# Side-chain swaps in a minibinder against a cysteine-rich VLP domain protein

The site on this cysteine-rich VLP domain-containing protein from Eubacteriales posed a mixed chemical problem. Its helices and loops presented aromatic and aliphatic groups, which favor burial, beside charged and polar groups, which need water or a complementary partner. Nothing here was measured: all structures and outcomes came from computational prediction.

Target sequence: MTKPICKRCLLRELDGTYFQSIYEYIQNLPEELKADPETYAARLAKCRACDHLVNGMCELCGCFVEVRAAKKKQRCAQSAEIW

Starting binder sequence: GDLEEIFERLRTLSERIDFFKRFLSEQKEKVQELLRDDDDDDDDSDTKRKRRTFISILSTQIYRAERLLENGRMSEDAIEDAFNVILLLLRRLQ

Modelled complex:
């Protein structure tokens, strides 16, 4: 049986035991570079509705969306109009 | 770590891309070996299932980054994040 693929799942919705260092990386981003919490949550909600999201990673950006969306100056890899 | 220092000292985006491509290729081979290695005694444990799932996710991220990089679709910021994140995940396996 193949391992489960979780479409439209954030990394935090997977088993987080091995991913703790990624959450620390996000937390330790300089505060002046971070999106505010409301912006971050809104961006993640849009990513969670996107067909490109698989196991927390966007097929278009090459990294976990929880990392990219946390950065104030970043935009959605598909379209800056999305977020 | 030595890899972070080397990456930070690279002077151009082109050098960072070439370094990152080589890094991804090397880690891809290591991760594929881990996915091939099954240990029958380990398949029943929740810890071993979580480890196999983690390795599969890491393999997917390496593959995705490789493809985007080959297609010229990774910004320098994305390369830096992907490099740091992949390195953190690999160190978790050790």
């Amino acid at each position: 049986m193949t391992k489960p693929i979780c479409k439209r799942c954030l990394l935090r919705e997977l088993d987080g035991t091995y991913f703790q260092s990624i959450y620390e990386y996000i937390q330790n981003l300089p505060e002046e570079l971070k999106a505010d919490p409301e912006t971050y949550a809104a961006r993640l909600a849009k990513c969670r509705a996107c067909d490109h999201l698989v196991n927390g990673m966007c097929e278009l950006c090459g990294c976990f969306v929880e990392v990219r969306a946390a950065k104030k100056k970043q935009r959605c890899a598909q379209s800056a109009e999305i977020w | 770590g030595d890899l972070e220092e080397i990456f930070e000292r690279l002077r151009t985006l082109s050098e960072r891309i070439d370094f990152f491509k080589r890094f991804l290729s090397e880690q891809k081979e290591k991760v594929q070996e881990l996915l091939r290695d099954d240990d029958d005694d380990d398949d029943d444990s929740d810890t071993k299932r979580k480890r196999r799932t983690f390795i599969s996710i890491l393999s997917t991220q390496i593959y995705r980054a490789e493809r985007l990089l080959e297609n010229g679709r990774m910004s320098e910021d994305a390369i830096e994040d992907a490099f740091n994140v992949i390195l953190l995940l690999l160190r978790r396996l050790q």

The 94-residue binder met the site with its third and fourth helices. Every swap was made in the binder, and each mutant was compared with the parent sequence, the best design up to that point.

## Arg4, Asp78 and Ala85

With arginine in place of Glu4, aspartate in place of Ala78 and alanine in place of Val85, the predicted hold on the target loosened greatly. Val85, on helix 4, had rested against target Ile22, Tyr25, Cys63 and Phe64; alanine only grazed Phe64, probably leaving a hydrophobic hollow. Asp78 gained a salt bridge to target Arg68, but binder Asp77 lost its polar links. Position 4 lay outside the interface.

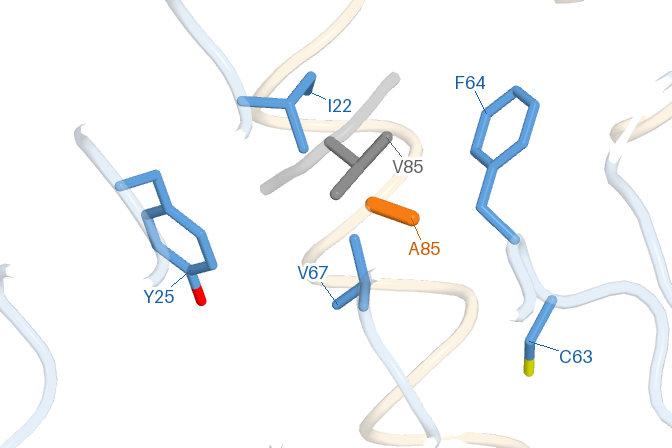
Alanine in place of Val85 near target Ile22, Tyr25 and Phe64, with the old side chain gray, the new orange and target residues blue. In every panel, a dashed line is a polar contact in that particular model; the text follows the consensus of the predictions, so the two can differ.

## Glu77 and Phe89

Predicted affinity with glutamate in place of Asp77 and phenylalanine in place of Leu89 was essentially unaltered. Glutamate kept the salt bridge to target Lys71 and the hydrogen bond to Gln74. Phenylalanine met the same target residues as leucine, Phe19, Ile22 and Phe64, suggesting room for a larger hydrophobic group.

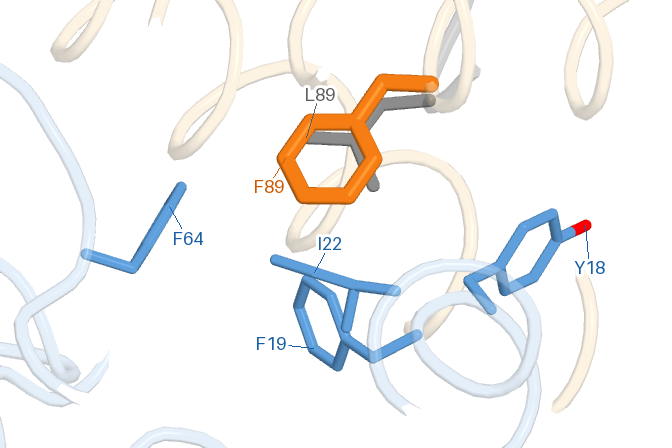
Phenylalanine in place of Leu89 beside target Phe19, Ile22 and Phe64.

## Glu50 and His85

The mutant with glutamate in place of Lys50 and histidine in place of Val85 showed greatly diminished predicted binding. No reliable complex emerged, but both swaps looked unfavorable: one put an acid where lysine had paired with target Asp15, the other a polar ring among hydrophobic groups.

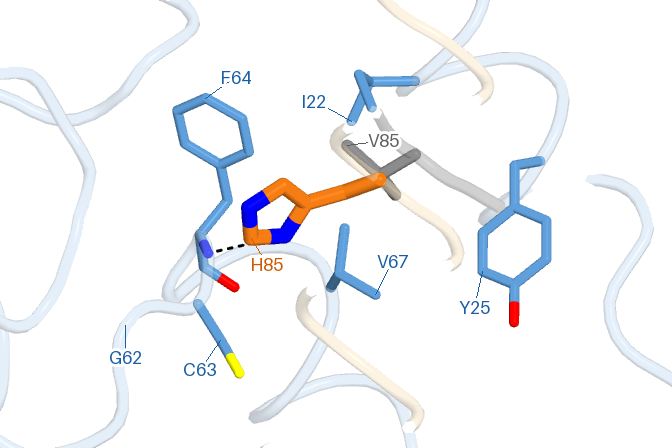
Histidine in place of Val85 with target Ile22, Tyr25 and Phe64.

## Phe85 and Val89

With phenylalanine in place of Val85 and valine in place of Leu89, the modelled target was engaged far worse than by the parent sequence. The binder's placement was uncertain. Phenylalanine may have crowded position 85, while valine may have fallen short of target Phe19, Ile22 and Phe64.

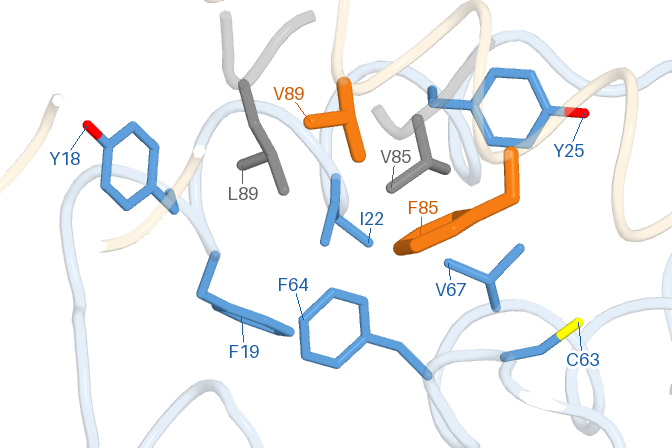
Phenylalanine in place of Val85 and valine in place of Leu89 near target Phe19, Ile22 and Phe64.

## Ser77, Ser81 and Val89

With serine in place of both Asp77 and Asp81, and valine in place of Leu89, the computed hold loosened sharply. Again no dependable arrangement was found. Both aspartates had paired with target Lys71, a charge that serine cannot balance, although the shortened side chain at 89 could also have been responsible.

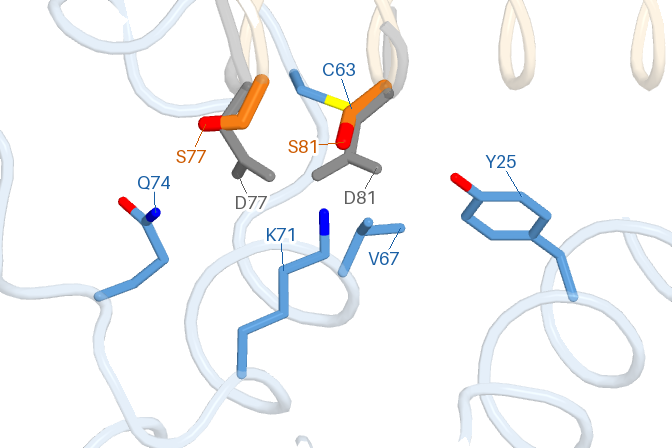
Serine in place of Asp77 and Asp81, laid onto the earlier design's pose, near target Tyr25, Lys71 and Gln74.

## Ala48 and Glu77

Expected affinity with alanine in place of Lys48 and glutamate in place of Asp77 was about the same. Position 48 made no lasting contact in either form. Glutamate again preserved the links to target Lys71 and Gln74, so either acid appeared to serve.

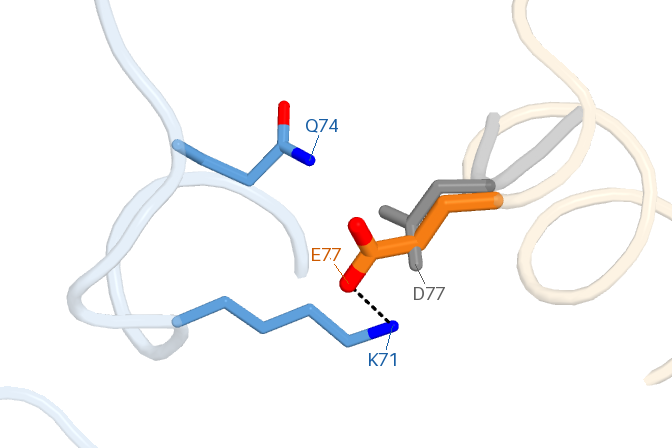
Glutamate in place of Asp77 beside target Lys71 and Gln74.

## Phe68, Gln81 and Phe88

For phenylalanine in place of both Leu68 and Leu88, with glutamine in place of Asp81, predicted binding was greatly diminished. Position 81 exchanged its salt bridge to target Lys71, hydrogen bond to Tyr25 and contact with Val67 for contact with Arg68, a plausible cost. However, Phe68 also shifted from target Leu60 toward Met57, and binder Lys50 lost its salt bridge. Phe88 retained leucine's partners.

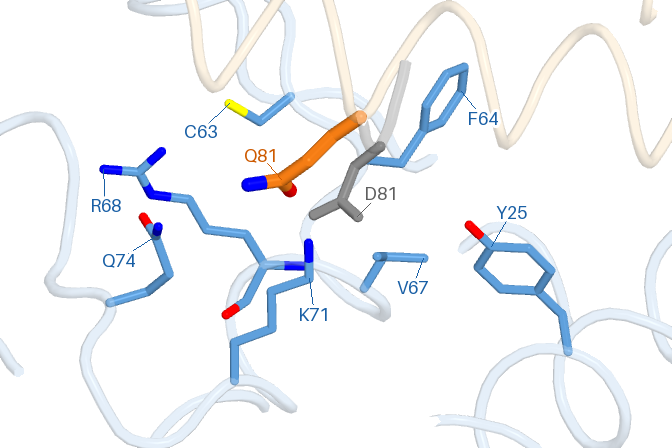
Glutamine in place of Asp81 near target Tyr25, Arg68 and Lys71.

## Arg50, Ser78 and Gln82

With arginine in place of Lys50, serine in place of Ala78 and glutamine in place of Ala82, the target was predicted to be engaged better than by the parent sequence. Arginine, on helix 3, kept the salt bridge to target Asp15 and added a hydrogen bond to Thr17. Glutamine spanned a gap that alanine had scarcely bridged, hydrogen bonding to the target's Gly62 backbone and lying against Cys63. Ser78 made only glancing contact. The added hydrogen bonds may explain the gain, though no swap was isolated. This mutant became the parent sequence.

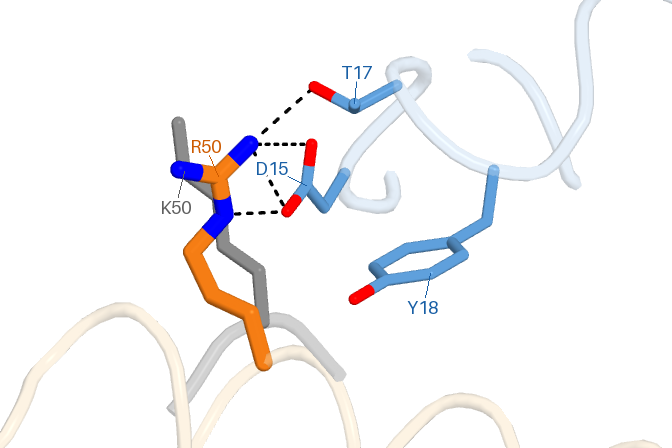
Arginine in place of Lys50 beside target Asp15 and Thr17.

## Leu52, Glu64 and Thr92

With leucine in place of Arg52, glutamate in place of Arg64 and threonine in place of Arg92, the predicted hold was practically unchanged. Position 52 stayed clear of the target, and Thr92 still touched target Tyr18. Position 64 moved from target Glu59 to Met57, while binder Arg67 gained a hydrogen bond to the Glu59 backbone, perhaps compensating.

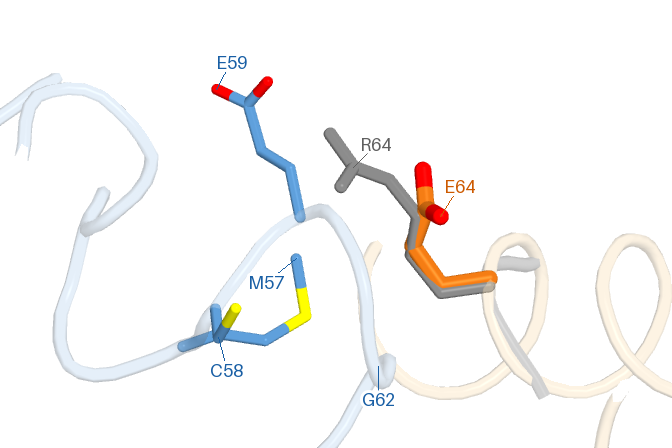
Glutamate in place of Arg64 near target Met57 and Glu59.

## Arg29 and Ala85

Computed affinity with arginine in place of Glu29 and alanine in place of Val85 was severely compromised. Position 29 lay outside the interface, making the loss of valine the likelier cause. Alanine reached target Phe64 but not Ile22 or Tyr25, and polar links from binder Asp77 and Asp81 also disappeared.

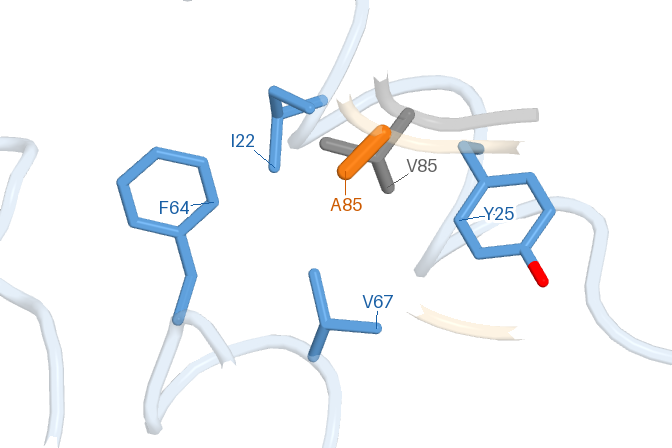
Alanine in place of Val85 near target Ile22, Tyr25 and Phe64.

## Ala78, Ala85 and Gln92

The mutant with alanine in place of both Ser78 and Val85, and glutamine in place of Arg92, had much diminished predicted binding. Ala78 made no lasting contact, and Gln92 met target Tyr18 and Ser21. Ala85 again reached only target Phe64, while binder Asp77 lost its salt bridge, suggesting that valine helped seat the whole helix.

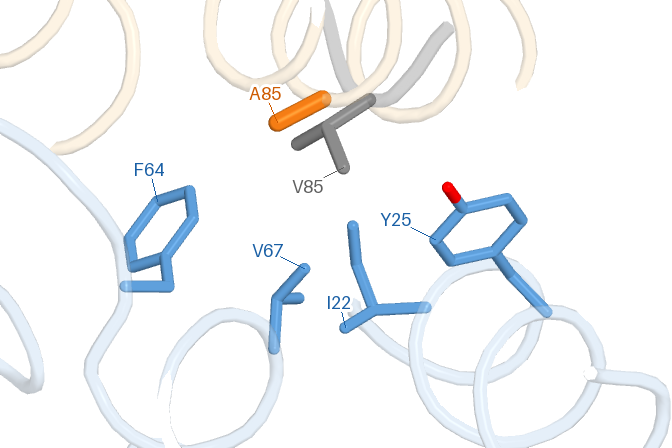
Alanine in place of Val85 with target Ile22, Tyr25, Phe64 and Val67.

## Trp60, Val89 and Ile92

With tryptophan in place of Thr60, valine in place of Leu89 and isoleucine in place of Arg92, predicted engagement was far poorer than for the parent sequence. No trustworthy complex was obtained, as with both earlier Val89 mutants. Valine was therefore suspect, although tryptophan might also have crowded target Met57.

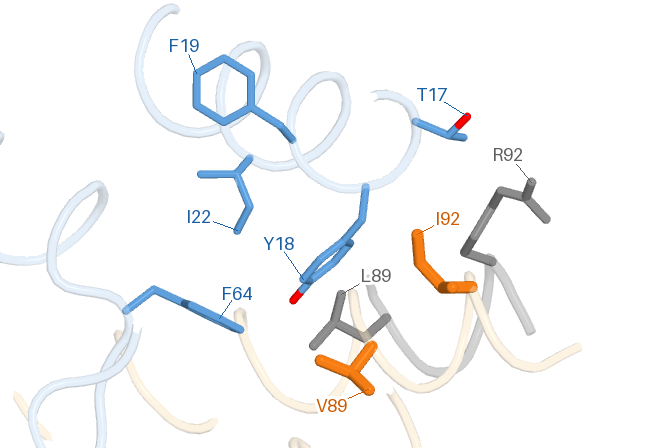
Valine in place of Leu89 and isoleucine in place of Arg92 near target Tyr18, Phe19 and Ile22.

## Glu50, Lys54 and Glu92

With glutamate in place of both Arg50 and Arg92, and lysine in place of Phe54, the modelled hold loosened greatly. The binder shifted, losing the salt bridge to target Asp15 and the aromatic packing against Tyr18 and Phe19. New hydrogen bonds to the target backbone at Tyr18, Gln20 and Ser21 apparently could not compensate.

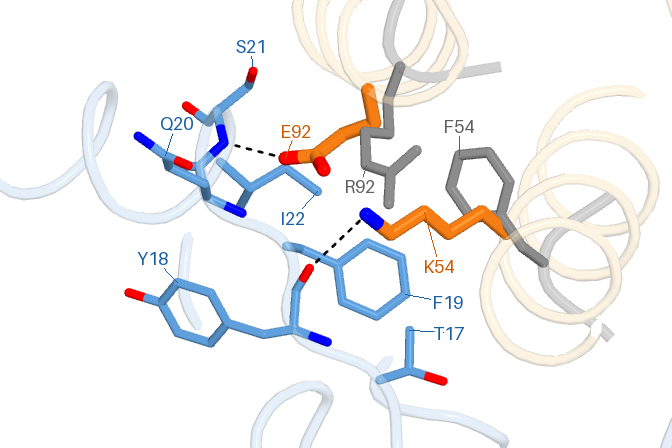
Glutamate in place of Arg92 and lysine in place of Phe54 near target Tyr18, Phe19, Gln20 and Ser21.

## Ala68 and Glu77

Predicted affinity with alanine in place of Leu68 and glutamate in place of Asp77 was improved. Alanine, on helix 3, kept the contact with target Cys61. Glutamate lay along target Lys71 and retained the salt bridge, while binder Ser78 took over the hydrogen bond to Gln74. Since Glu77 had brought no gain in earlier combinations, the smaller residue at 68 may have eased the fit, but the contacts did not settle this. Both swaps entered the parent sequence.

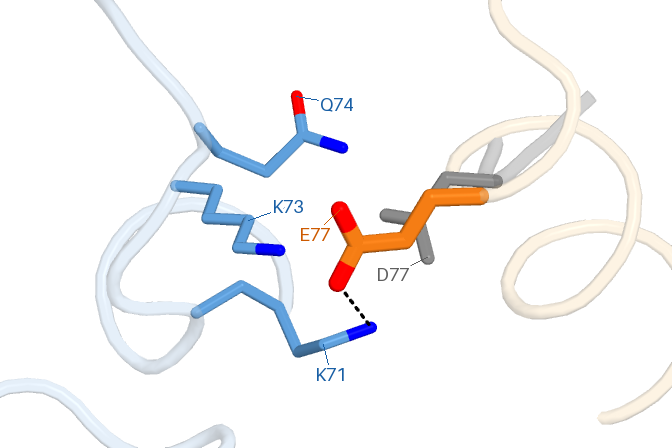
Glutamate in place of Asp77 beside target Lys71 and Gln74.

## Lys59, Leu60 and Ala61

For lysine in place of Ser59, leucine in place of Thr60 and alanine in place of Gln61, predicted binding was diminished. Lys59 made no lasting contact, Leu60 added one with target Asn55, and Ala61 still met Met57 and Phe64. Earlier in helix 3, contacts with target Lys3, Pro4 and Asn55 were lost, perhaps because the helix sat differently.

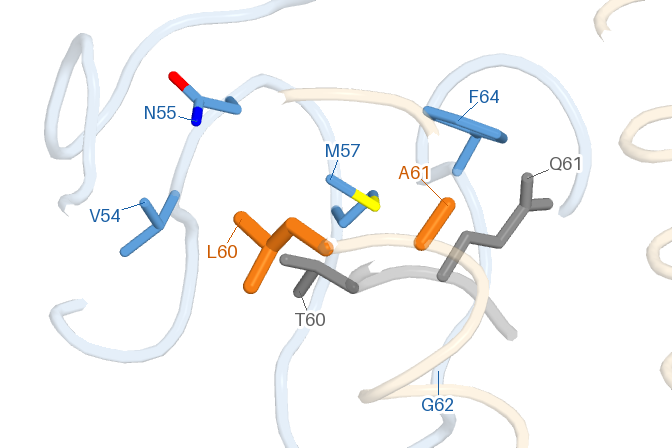
Alanine in place of Gln61 and leucine in place of Thr60 near target Asn55, Met57 and Phe64.

## Val68, Phe74 and Lys88

With valine in place of Ala68, phenylalanine in place of Met74 and lysine in place of Leu88, the modelled target was engaged less well than by the parent sequence. Val68 still touched target Cys61, which the loop residue at 74 no longer brushed. Lys88 kept target Ser21 and Tyr25, though its charge may have suited that surface poorly. Binder Ser78 ceded its hydrogen bond to Glu77. No contact change clearly explained the decline.

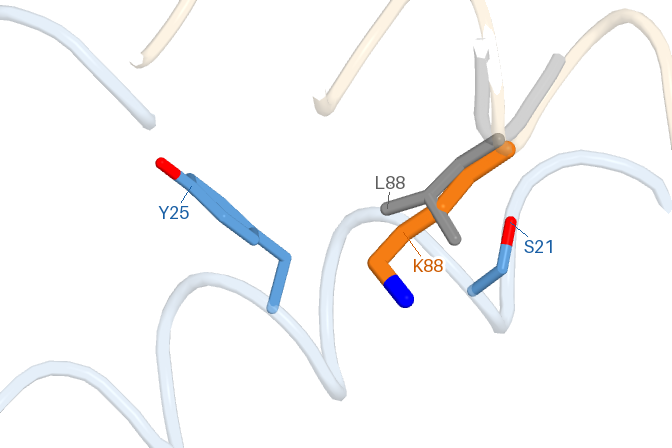
Lysine in place of Leu88 beside target Ser21 and Tyr25.

## The resulting design

The best design carried Arg50, Ala68, Glu77, Ser78 and Gln82. Its interface was confidently modelled, and it was predicted to bind far better than the starting binder.

Final binder sequence: GDLEEIFERLRTLSERIDFFKRFLSEQKEKVQELLRDDDDDDDDSDTKRRRRTFISILSTQIYRAERALENGRMSEESIEDQFNVILLLLRRLQ

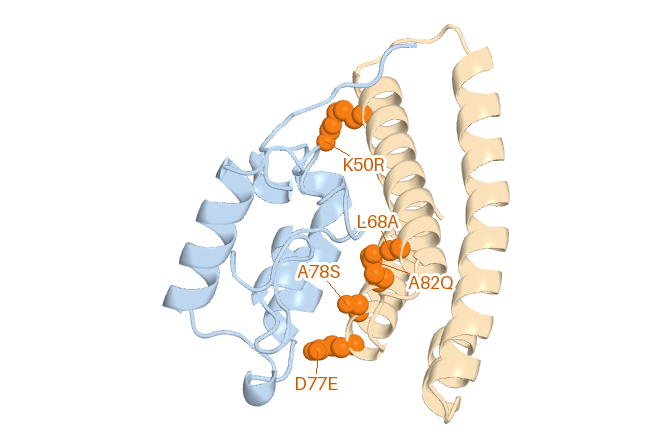
The whole final complex, with the target pale blue, the binder pale orange and side chains that differ from the start as orange spheres.

## What the target wants from a binder

The predictions favored a hydrophobic center against target Tyr18, Phe19, Ile22, Tyr25 and Phe64, supplied by binder Phe54, Ile57, Val85, Leu88 and Leu89. Position 85 appeared to need valine's compact bulk, whereas 89 accepted leucine or phenylalanine.

Around this center, they favored complementary polar groups: arginine at 50 for target Asp15, an acid at 77 and aspartate at 81 for Lys71, serine at 78 for Gln74, and glutamine at 82 for the Cys61 and Gly62 backbone. Alanine at 68 sufficed against target Cys61, while 64 and 92 tolerated some change.

Because swaps always came in groups, each preference remained an inference. The computed outcomes argued against alanine, histidine or phenylalanine at 85, valine at 89, an acid at 50, loss of the acid at 81, and lysine at 54 or 88.